Design review of a 78-residue minibinder against a bacterial cytotoxin

Target, the cytotoxin or one domain of it: MAVYRPDIPPHVAQLIRHFPPELKRSVKQAVRSLSSNPFSGEPLLRELAGLWKYKVRRFRLIYEVDRKARLIRIFAIGHRREVYEELADRLRDARRRE

Starting binder: ENELKRMRKEILLYIKENAPKYYKIAKKILKKASGDEIEEAYSMVQQEIEAESNDGVSLFRQILFFYGDEDDYEKYEQ

Co-folded model of the target and the binder:
Amino acid sequence: MAVYRPDIPPHVAQLIRHFPPELKRSVKQAVRSLSSNPFSGEPLLRELAGLWKYKVRRFRLIYEVDRKARLIRIFAIGHRREVYEELADRLRDARRRE
Amino acid sequence: ENELKRMRKEILLYIKENAPKYYKIAKKILKKASGDEIEEAYSMVQQEIEAESNDGVSLFRQILFFYGDEDDYEKYEQ
């Protein structure tokens, strides 16, 4: 059974570290679930095309799937209403600095 | 029992070879880890080897994320 390896950037891990214990456990379980089935989330559209979302209570875990490397790159976690705007801003800023 | 001991040693050897900076922290985390957690971490190492990855830092970050406590994070951030 193919398992995808999660890549959790330090800034995302730092955010999750400070979550309440029950939410932190839910996020860890979500990452385990995605490692076994990375396509169980929903693909994102428009300027976020190529990324995926996975529901964790009222939060969304945003990630990318690298099938060749069998890697899940965790991009962000945020409240379901705000996470798109924050991520879009970060992607715009990152592209500007390139 | 002896199997878990061997698994722990193999995980630590992988970290020593591929991310030696984090060896001491990893040893502390794995000493406190349950048998199920040791088996899970061992599977993570096997996945890195199968992927022909040499990114021991990524493997250590997974161990820290899933099993680390506040003291472990503080040492990592130093």

The site on the target took in strand residues R5, P6, D7, R70 and L71, loop residues I8 and A69, and helical residues P10, A13, Q14, I16, R17, V27, K28, V31 and R32. It combined a hydrophobic patch with several positively charged side chains.

The starting binder met this site with three helices. On helix 3, E40 and E48 formed salt bridges with target R32 and R5, while Q47 and A51 also lay against R5. On helix 4, R61 and Q62 rested on target P10 and P6, and F65 and F66 together covered target I8, I16, K28, V31 and R32. On helix 5, E70, Y73 and E77 gathered around target R17, with E77 also hydrogen bonding to target Q14.

Every structure and binding outcome here came from computation, with nothing measured in the laboratory. Each design was made from the best design so far and compared with it, and all changes were to the binder.

1. E17->K/E39->I was predicted to stabilize the complex. Neither position 17 on helix 1 nor position 39 on helix 3 had a lasting contact with the target, before or after, so the contacts did not explain the gain. An effect on the binder's own fold or charge was possible, but the two changes could not be told apart. Both were carried forward.

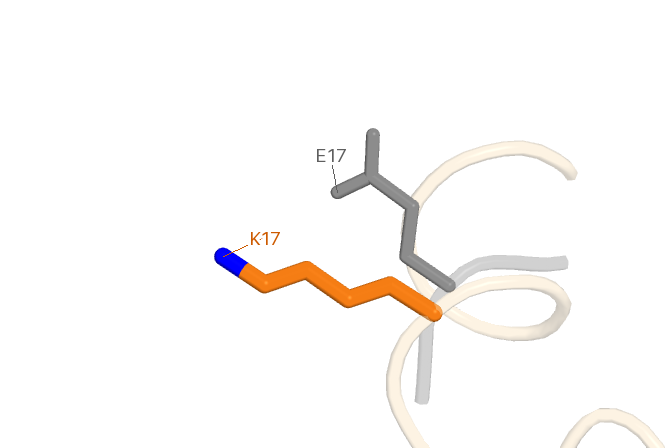
The E17->K change, with no target residue near enough to draw; close-ups show the old side chain in gray, the new one in orange and target residues in blue. The close-ups each come from a single predicted structure, whose polar contacts are dashed; only those that persist from model to model count as bonds in the text.

2. Q62->V was predicted to weaken binding. Like the glutamine, valine at this helix 4 position lay against target P6, but the surrounding contacts shifted. Binder S58 gained hydrogen bonds to target R5 and D7, and binder R61 gained one to the backbone of target I8. Meanwhile, binder E40 and Q47 stopped packing against target R32 and R5, respectively, and binder F66 lost its backbone hydrogen bond to target K28. The shorter, branched side chain may have seated the binder less well, despite the new bonds. Q62 was kept.

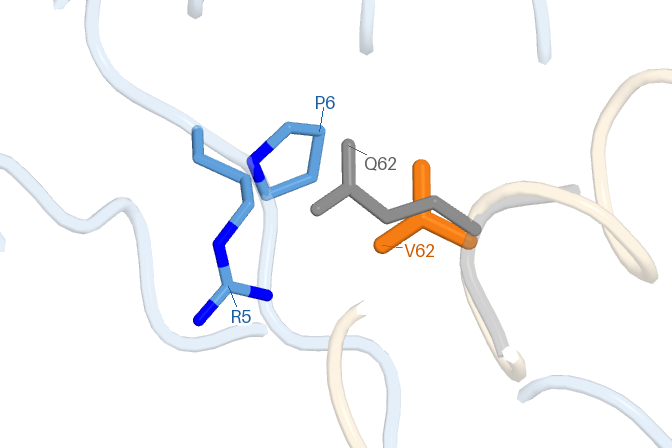
Binder Q62->V beside target R5 and P6.

3. For E70->L/E77->R, the prediction was a strongly destabilized complex, with no reliable placement of the binder. Both helix 5 glutamates had formed salt bridges with target R17, and E77 had also hydrogen bonded to target Q14. Leucine removed a negative charge and arginine reversed another, which probably left this end of the binder poorly matched to R17. The share of each change was unknown, and both were dropped.

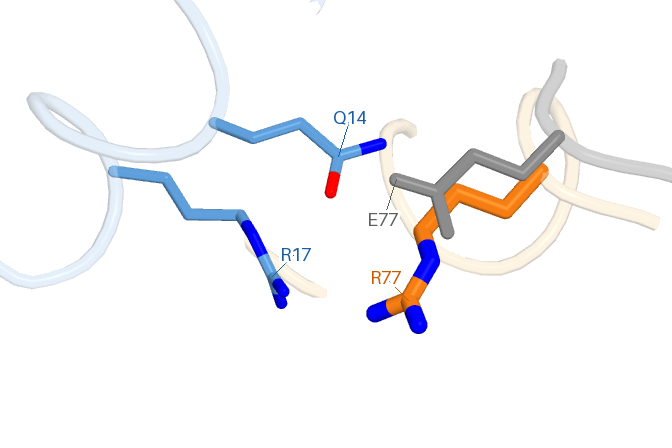
Binder E77->R with target Q14 and R17.

4. E48->R was predicted to weaken binding severely. The glutamate on helix 3 had lain along target R5 and formed a salt bridge with it, whereas the arginine design had no dependable bound structure. Replacing an attraction with a likely repulsion between arginines was the simplest explanation. E48 stayed.

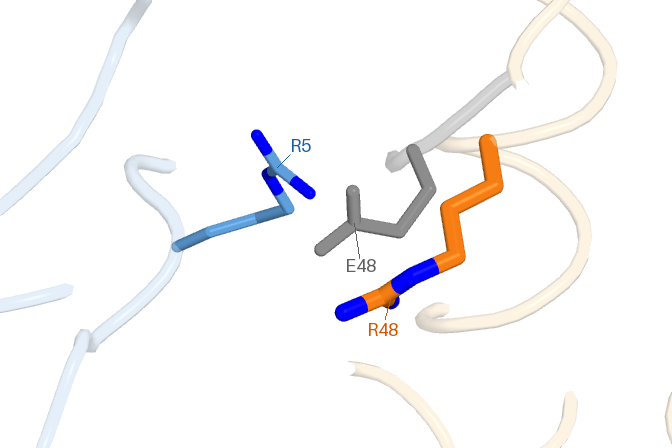
Binder E48->R next to target R5.

5. The pair Q47->D/E74->H was predicted to destabilize the complex. Aspartate on helix 3 touched target V3 and R5 as glutamine had, without forming a salt bridge. Position 74 on helix 5 only grazed target R17 with either side chain. The nearly unchanged contacts left the loss unexplained, and neither change could be singled out. Both were set aside.

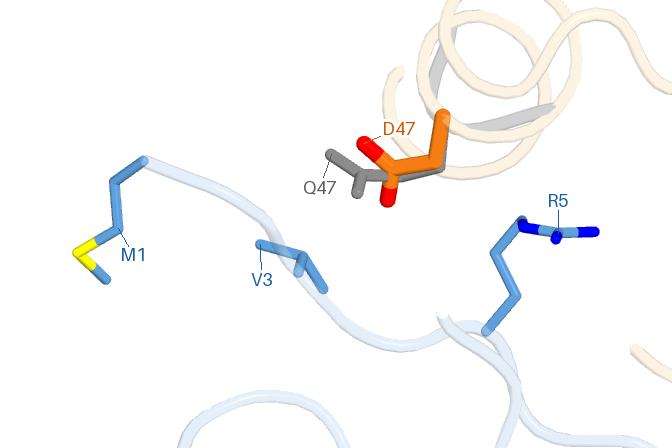
Binder Q47->D with target M1, V3 and R5.

6. Weaker binding was predicted for E48->Q. Glutamine still lay along target R5 and hydrogen bonded to it, but the salt bridge was gone. Since glutamine has nearly the shape of glutamate without its charge, this suggested that the charge itself mattered. The penalty was milder than for arginine, as expected from removing a charge instead of reversing it. The glutamate was retained.

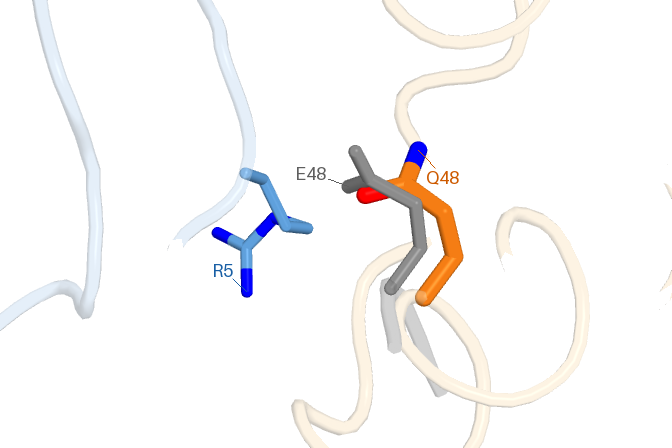
Binder E48->Q beside target R5.

7. E48->L/E77->I was predicted to destabilize the complex greatly. The glutamates had anchored helix 3 to target R5 and helix 5 to target Q14 and R17, and without them the binder could not be positioned with confidence. Hydrophobic side chains can supply neither salt bridges nor hydrogen bonds. The result fitted the earlier losses at position 48, though it did not isolate the cost at 77. Neither change was kept.

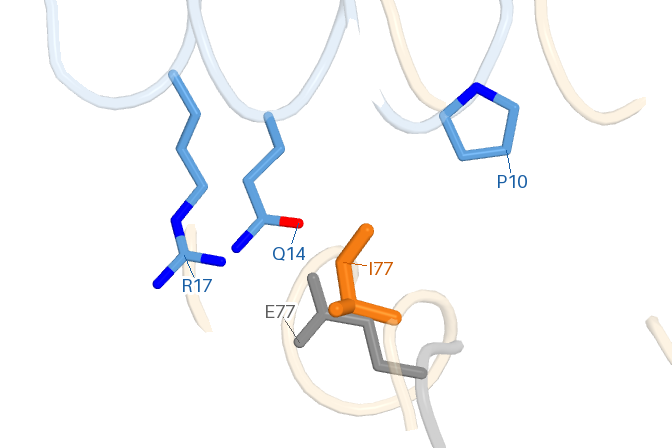
Binder E77->I with target P10, Q14 and R17.

8. Q47->A was predicted to strengthen binding substantially. Glutamine had pressed against target V3 and R5, while alanine touched only R5, so the gain came with less contact. A small side chain may have relieved crowding against the target's strand, and alanine also favors helix formation and has little flexibility to lose on binding. This became the best design so far, with A47 added to K17 and I39.

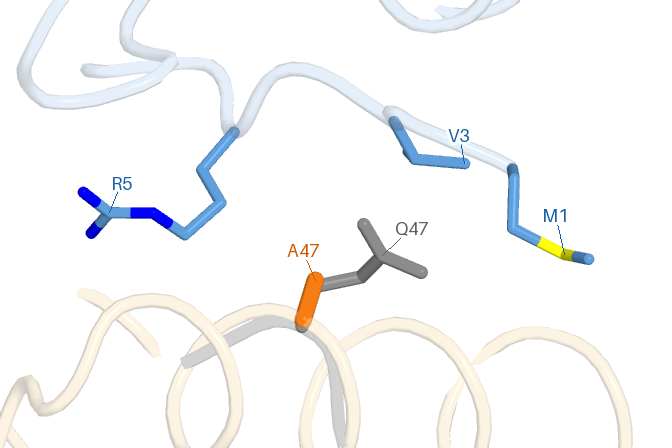
Binder Q47->A with target M1, V3 and R5.

9. With E48->Q/E70->D, binding was predicted to weaken. Binder Q48 again traded the salt bridge to target R5 for a hydrogen bond, and binder A51 lost contact with R5. The shorter D70 preserved the salt bridge to target R17 and added a backbone hydrogen bond with that residue. E48->Q had already been unfavorable alone and could have accounted for the loss, leaving the effect of aspartate unresolved. Both glutamates remained.

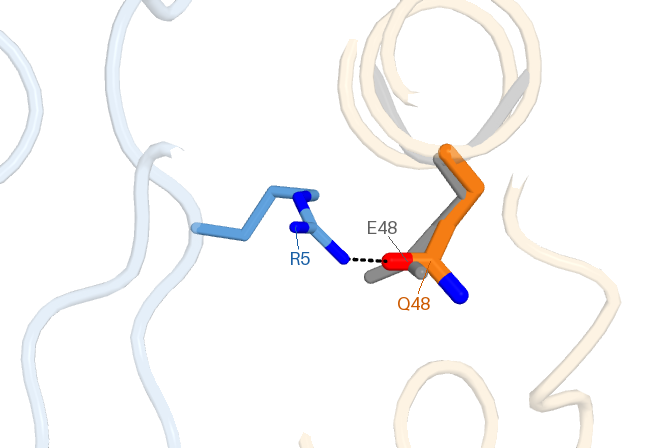
Binder E48->Q near target R5.

10. A47->V was predicted to destabilize the complex. Valine kept the contact with target R5 and regained the one with target V3. Glutamine, aspartate and valine had all reached V3, whereas alanine, the favored residue, had not. That pattern suggested limited room at position 47, although valine's poorer fit to a helix may also have counted. A47 was kept.

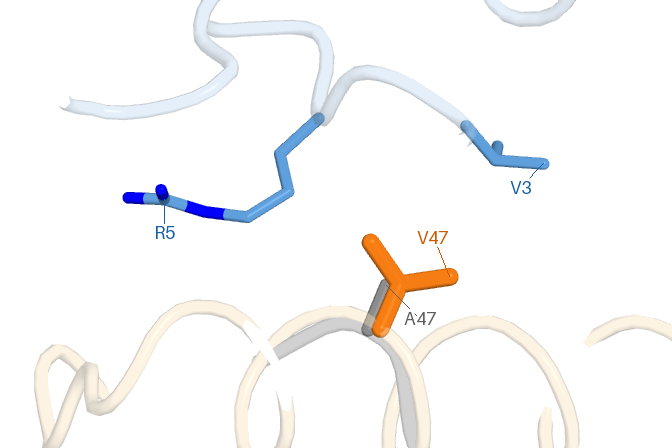
Binder A47->V with target V3 and R5.

11. A large loss of binding strength was predicted for M44->L/Y73->E. Methionine on helix 3 had made no stable target contact, and leucine only brushed target V3. On helix 5, E73 still lay against target R17 as tyrosine had, and both it and binder E74 gained salt bridges to that arginine. Binder F66 moved onto target P6 and off K28, while binder E40 and R61 lost their packing against target R32 and P10. The extra salt bridges thus came with a rearranged interface, perhaps because the aromatic ring had helped to seat helix 5. Neither change was adopted.

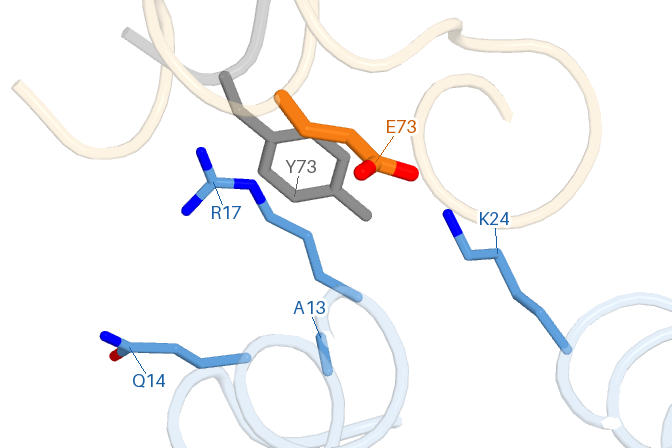
Binder Y73->E among target A13, Q14, R17 and K24.

12. A51->Q/F65->Y was predicted to make the complex much less stable, and no trustworthy binding arrangement emerged. Binder A51 had sat against target R5. Binder F65 had nestled among target I8, I16, K28 and V31, with a backbone hydrogen bond to K28. A tyrosine hydroxyl may have been hard to bury in that largely hydrophobic pocket, or glutamine may have crowded R5. The pair did not distinguish these causes and was discarded.

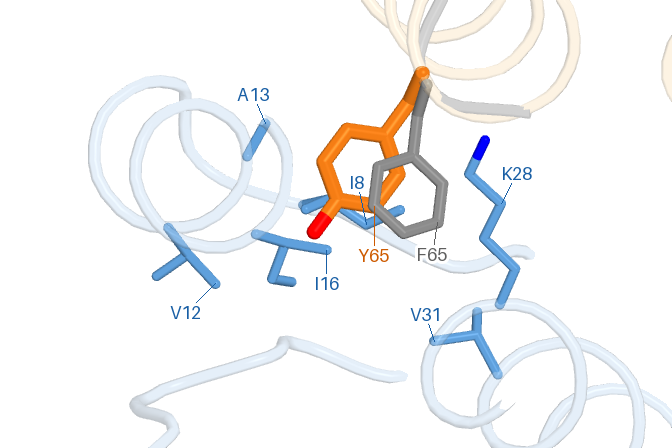
Binder F65->Y, overlaid on the earlier design's pose, with target I8, V12, A13, I16, K28 and V31.

13. L13->A left the predicted stability of the complex essentially unchanged. Neither side chain at this helix 1 position engaged the target, consistent with a minor role in binding. The best design so far kept L13.

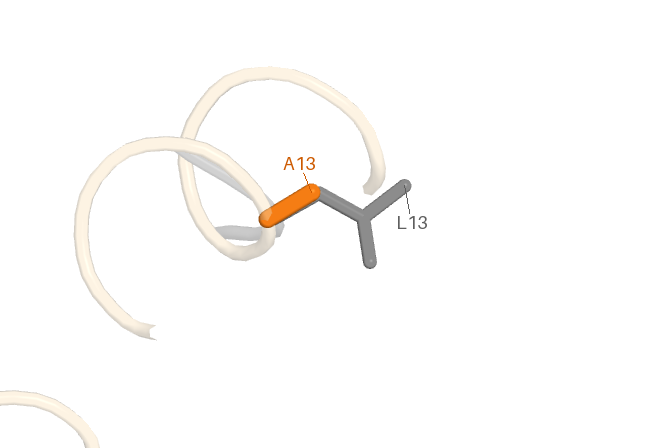
Binder L13->A, with no target residue close enough to show.

14. I11->T/E48->M was predicted to weaken binding sharply, leaving the binder's position uncertain. I11 on helix 1 had no persistent target contact, although a polar replacement could have disturbed the binder's fold. Methionine could not reproduce the salt bridge from E48 to target R5. This agreed with every other replacement of E48, but the threonine may have contributed too. Both changes were dropped.

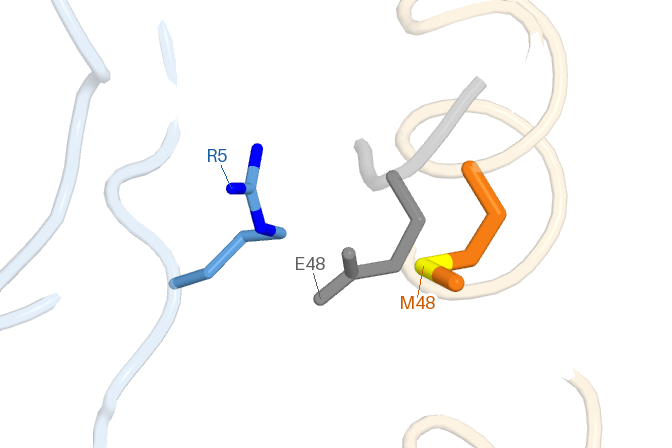
Binder E48->M beside target R5.

15. S58->L was predicted to strengthen binding. Serine on helix 4 had only skimmed target P6, whereas leucine packed against target D7. Binder Q62 also gained a hydrogen bond to the backbone of target P6. The larger side chain probably filled space at the edge of the site and helped helix 4 settle against the strand. L58 joined K17, I39 and A47 in the best design so far.

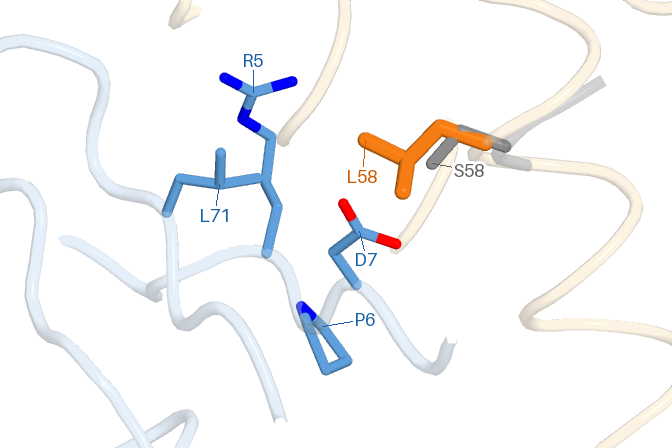
Binder S58->L with target R5, P6, D7 and L71.

16. On its own, M44->L made no appreciable difference to predicted binding. Methionine had no regular target contact, and leucine just reached target P6. This pointed to Y73->E as the likelier cause of the loss in design 11, although the binder had since acquired L58. M44 was left in place.

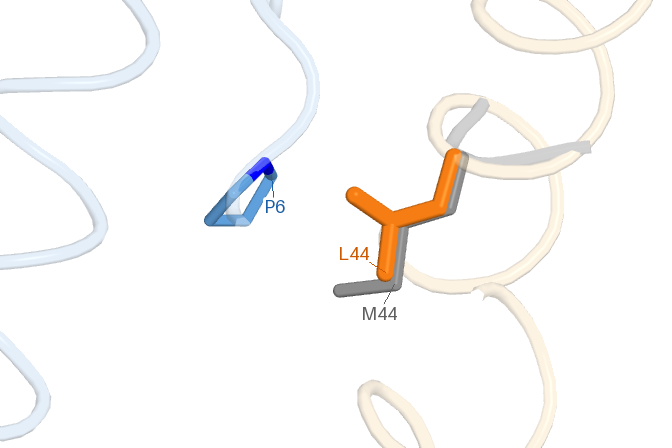
Binder M44->L near target P6.

17. With Y14->F, the complex was predicted to be about as stable as before. This helix 1 position stayed clear of the target with or without its hydroxyl. Binder L58 picked up a contact with target R5, to no evident benefit. The change was not carried forward.

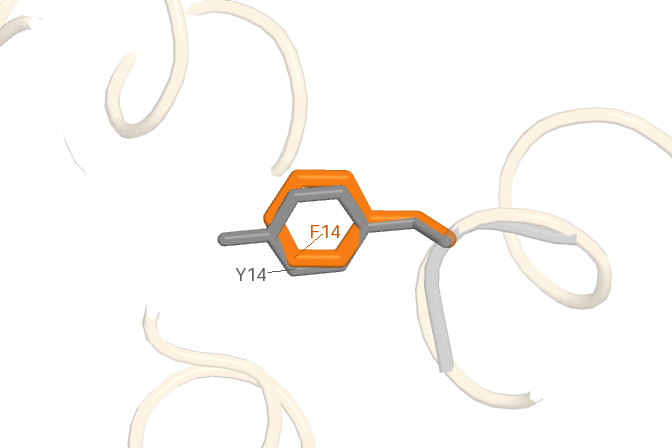
Binder Y14->F, with no target residue within drawing range.

18. E52->G was predicted neither to strengthen nor to weaken binding noticeably. The position lay in the loop after helix 3 and had no sustained target contact in either form. Unlike E48, this glutamate had no salt bridge to the target to lose, which probably explained the tolerance. E52 stayed.

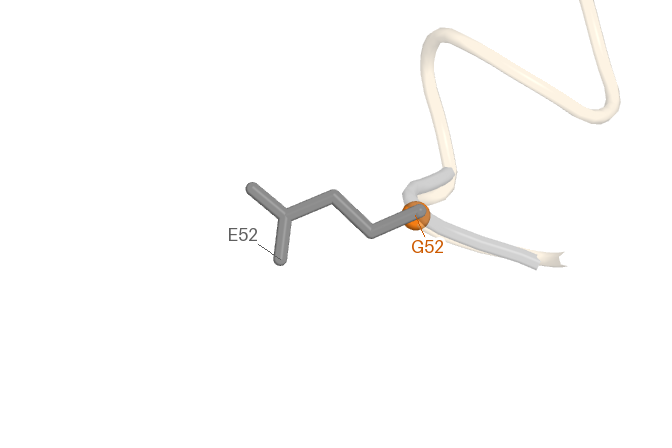
Binder E52->G, with no target residue nearby to draw.

19. A51->K/E70->R was predicted to destabilize the complex severely. Lysine on helix 3 extended beyond target R5 to A69 and R70 and hydrogen bonded to the backbone of target K68, but it brought a positive charge close to target R70. On helix 5, the new arginine faced target R17 with a like charge in place of a salt bridge, and binder E77 also lost its bridge to R17. Repulsion at either place could have outweighed the added contacts. Both changes were dropped.

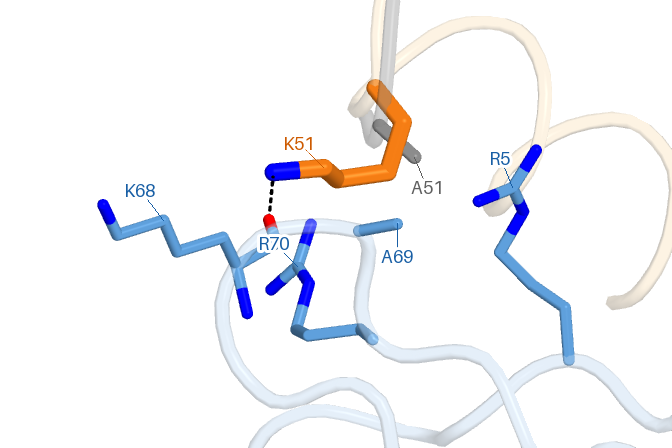
Binder A51->K with target R5, K68, A69 and R70.

The best design overall was design 15, which carried E17->K/E39->I/Q47->A/S58->L. It was predicted to bind far more strongly than the starting binder, with a confidently modelled interface.

Final binder: ENELKRMRKEILLYIKKNAPKYYKIAKKILKKASGDEIIEAYSMVQAEIEAESNDGVLLFRQILFFYGDEDDYEKYEQ

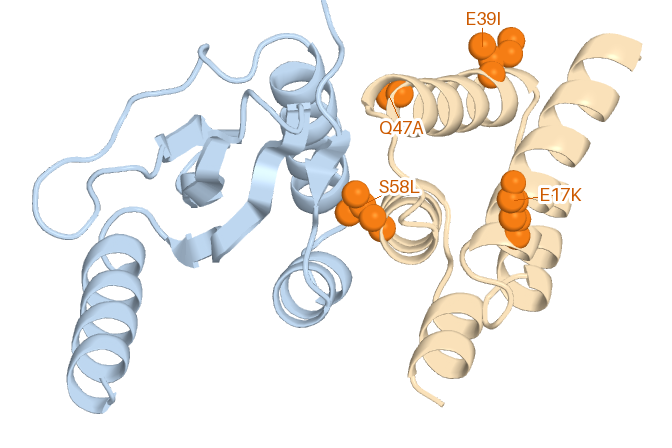
The whole final complex, with the target in pale blue, the binder in pale orange and side chains that differ from the start as orange spheres.

Against this target, the predictions favored acidic side chains facing the arginines, around a hydrophobic center. The clearest preference was for glutamate at binder position 48, paired with target R5. Binder E70 and E77 served target R17 and Q14, though they were only changed in combinations, and binder E40 paired with target R32 but was never varied. At the center, binder F65 and F66 covered target I8, I16, K28, V31 and R32, while binder Y73 lay against target R17. The support for these aromatic rings came from the modelled contacts and, for F65 and Y73, from paired changes.

Along the target's strand, the predictions favored alanine at binder 47, leucine at 58 against target D7, and glutamine over valine at 62 against target P6. Alanine at binder 51 also suited target R5, as both designs with a longer residue there fared much worse, each with a second change. The predictions argued against neutralizing E48, enlarging A47, or placing positive charges opposite target R5, R17 or R70. They also argued against adding contacts for their own sake, since several designs gained hydrogen bonds or salt bridges and were still predicted to bind more weakly.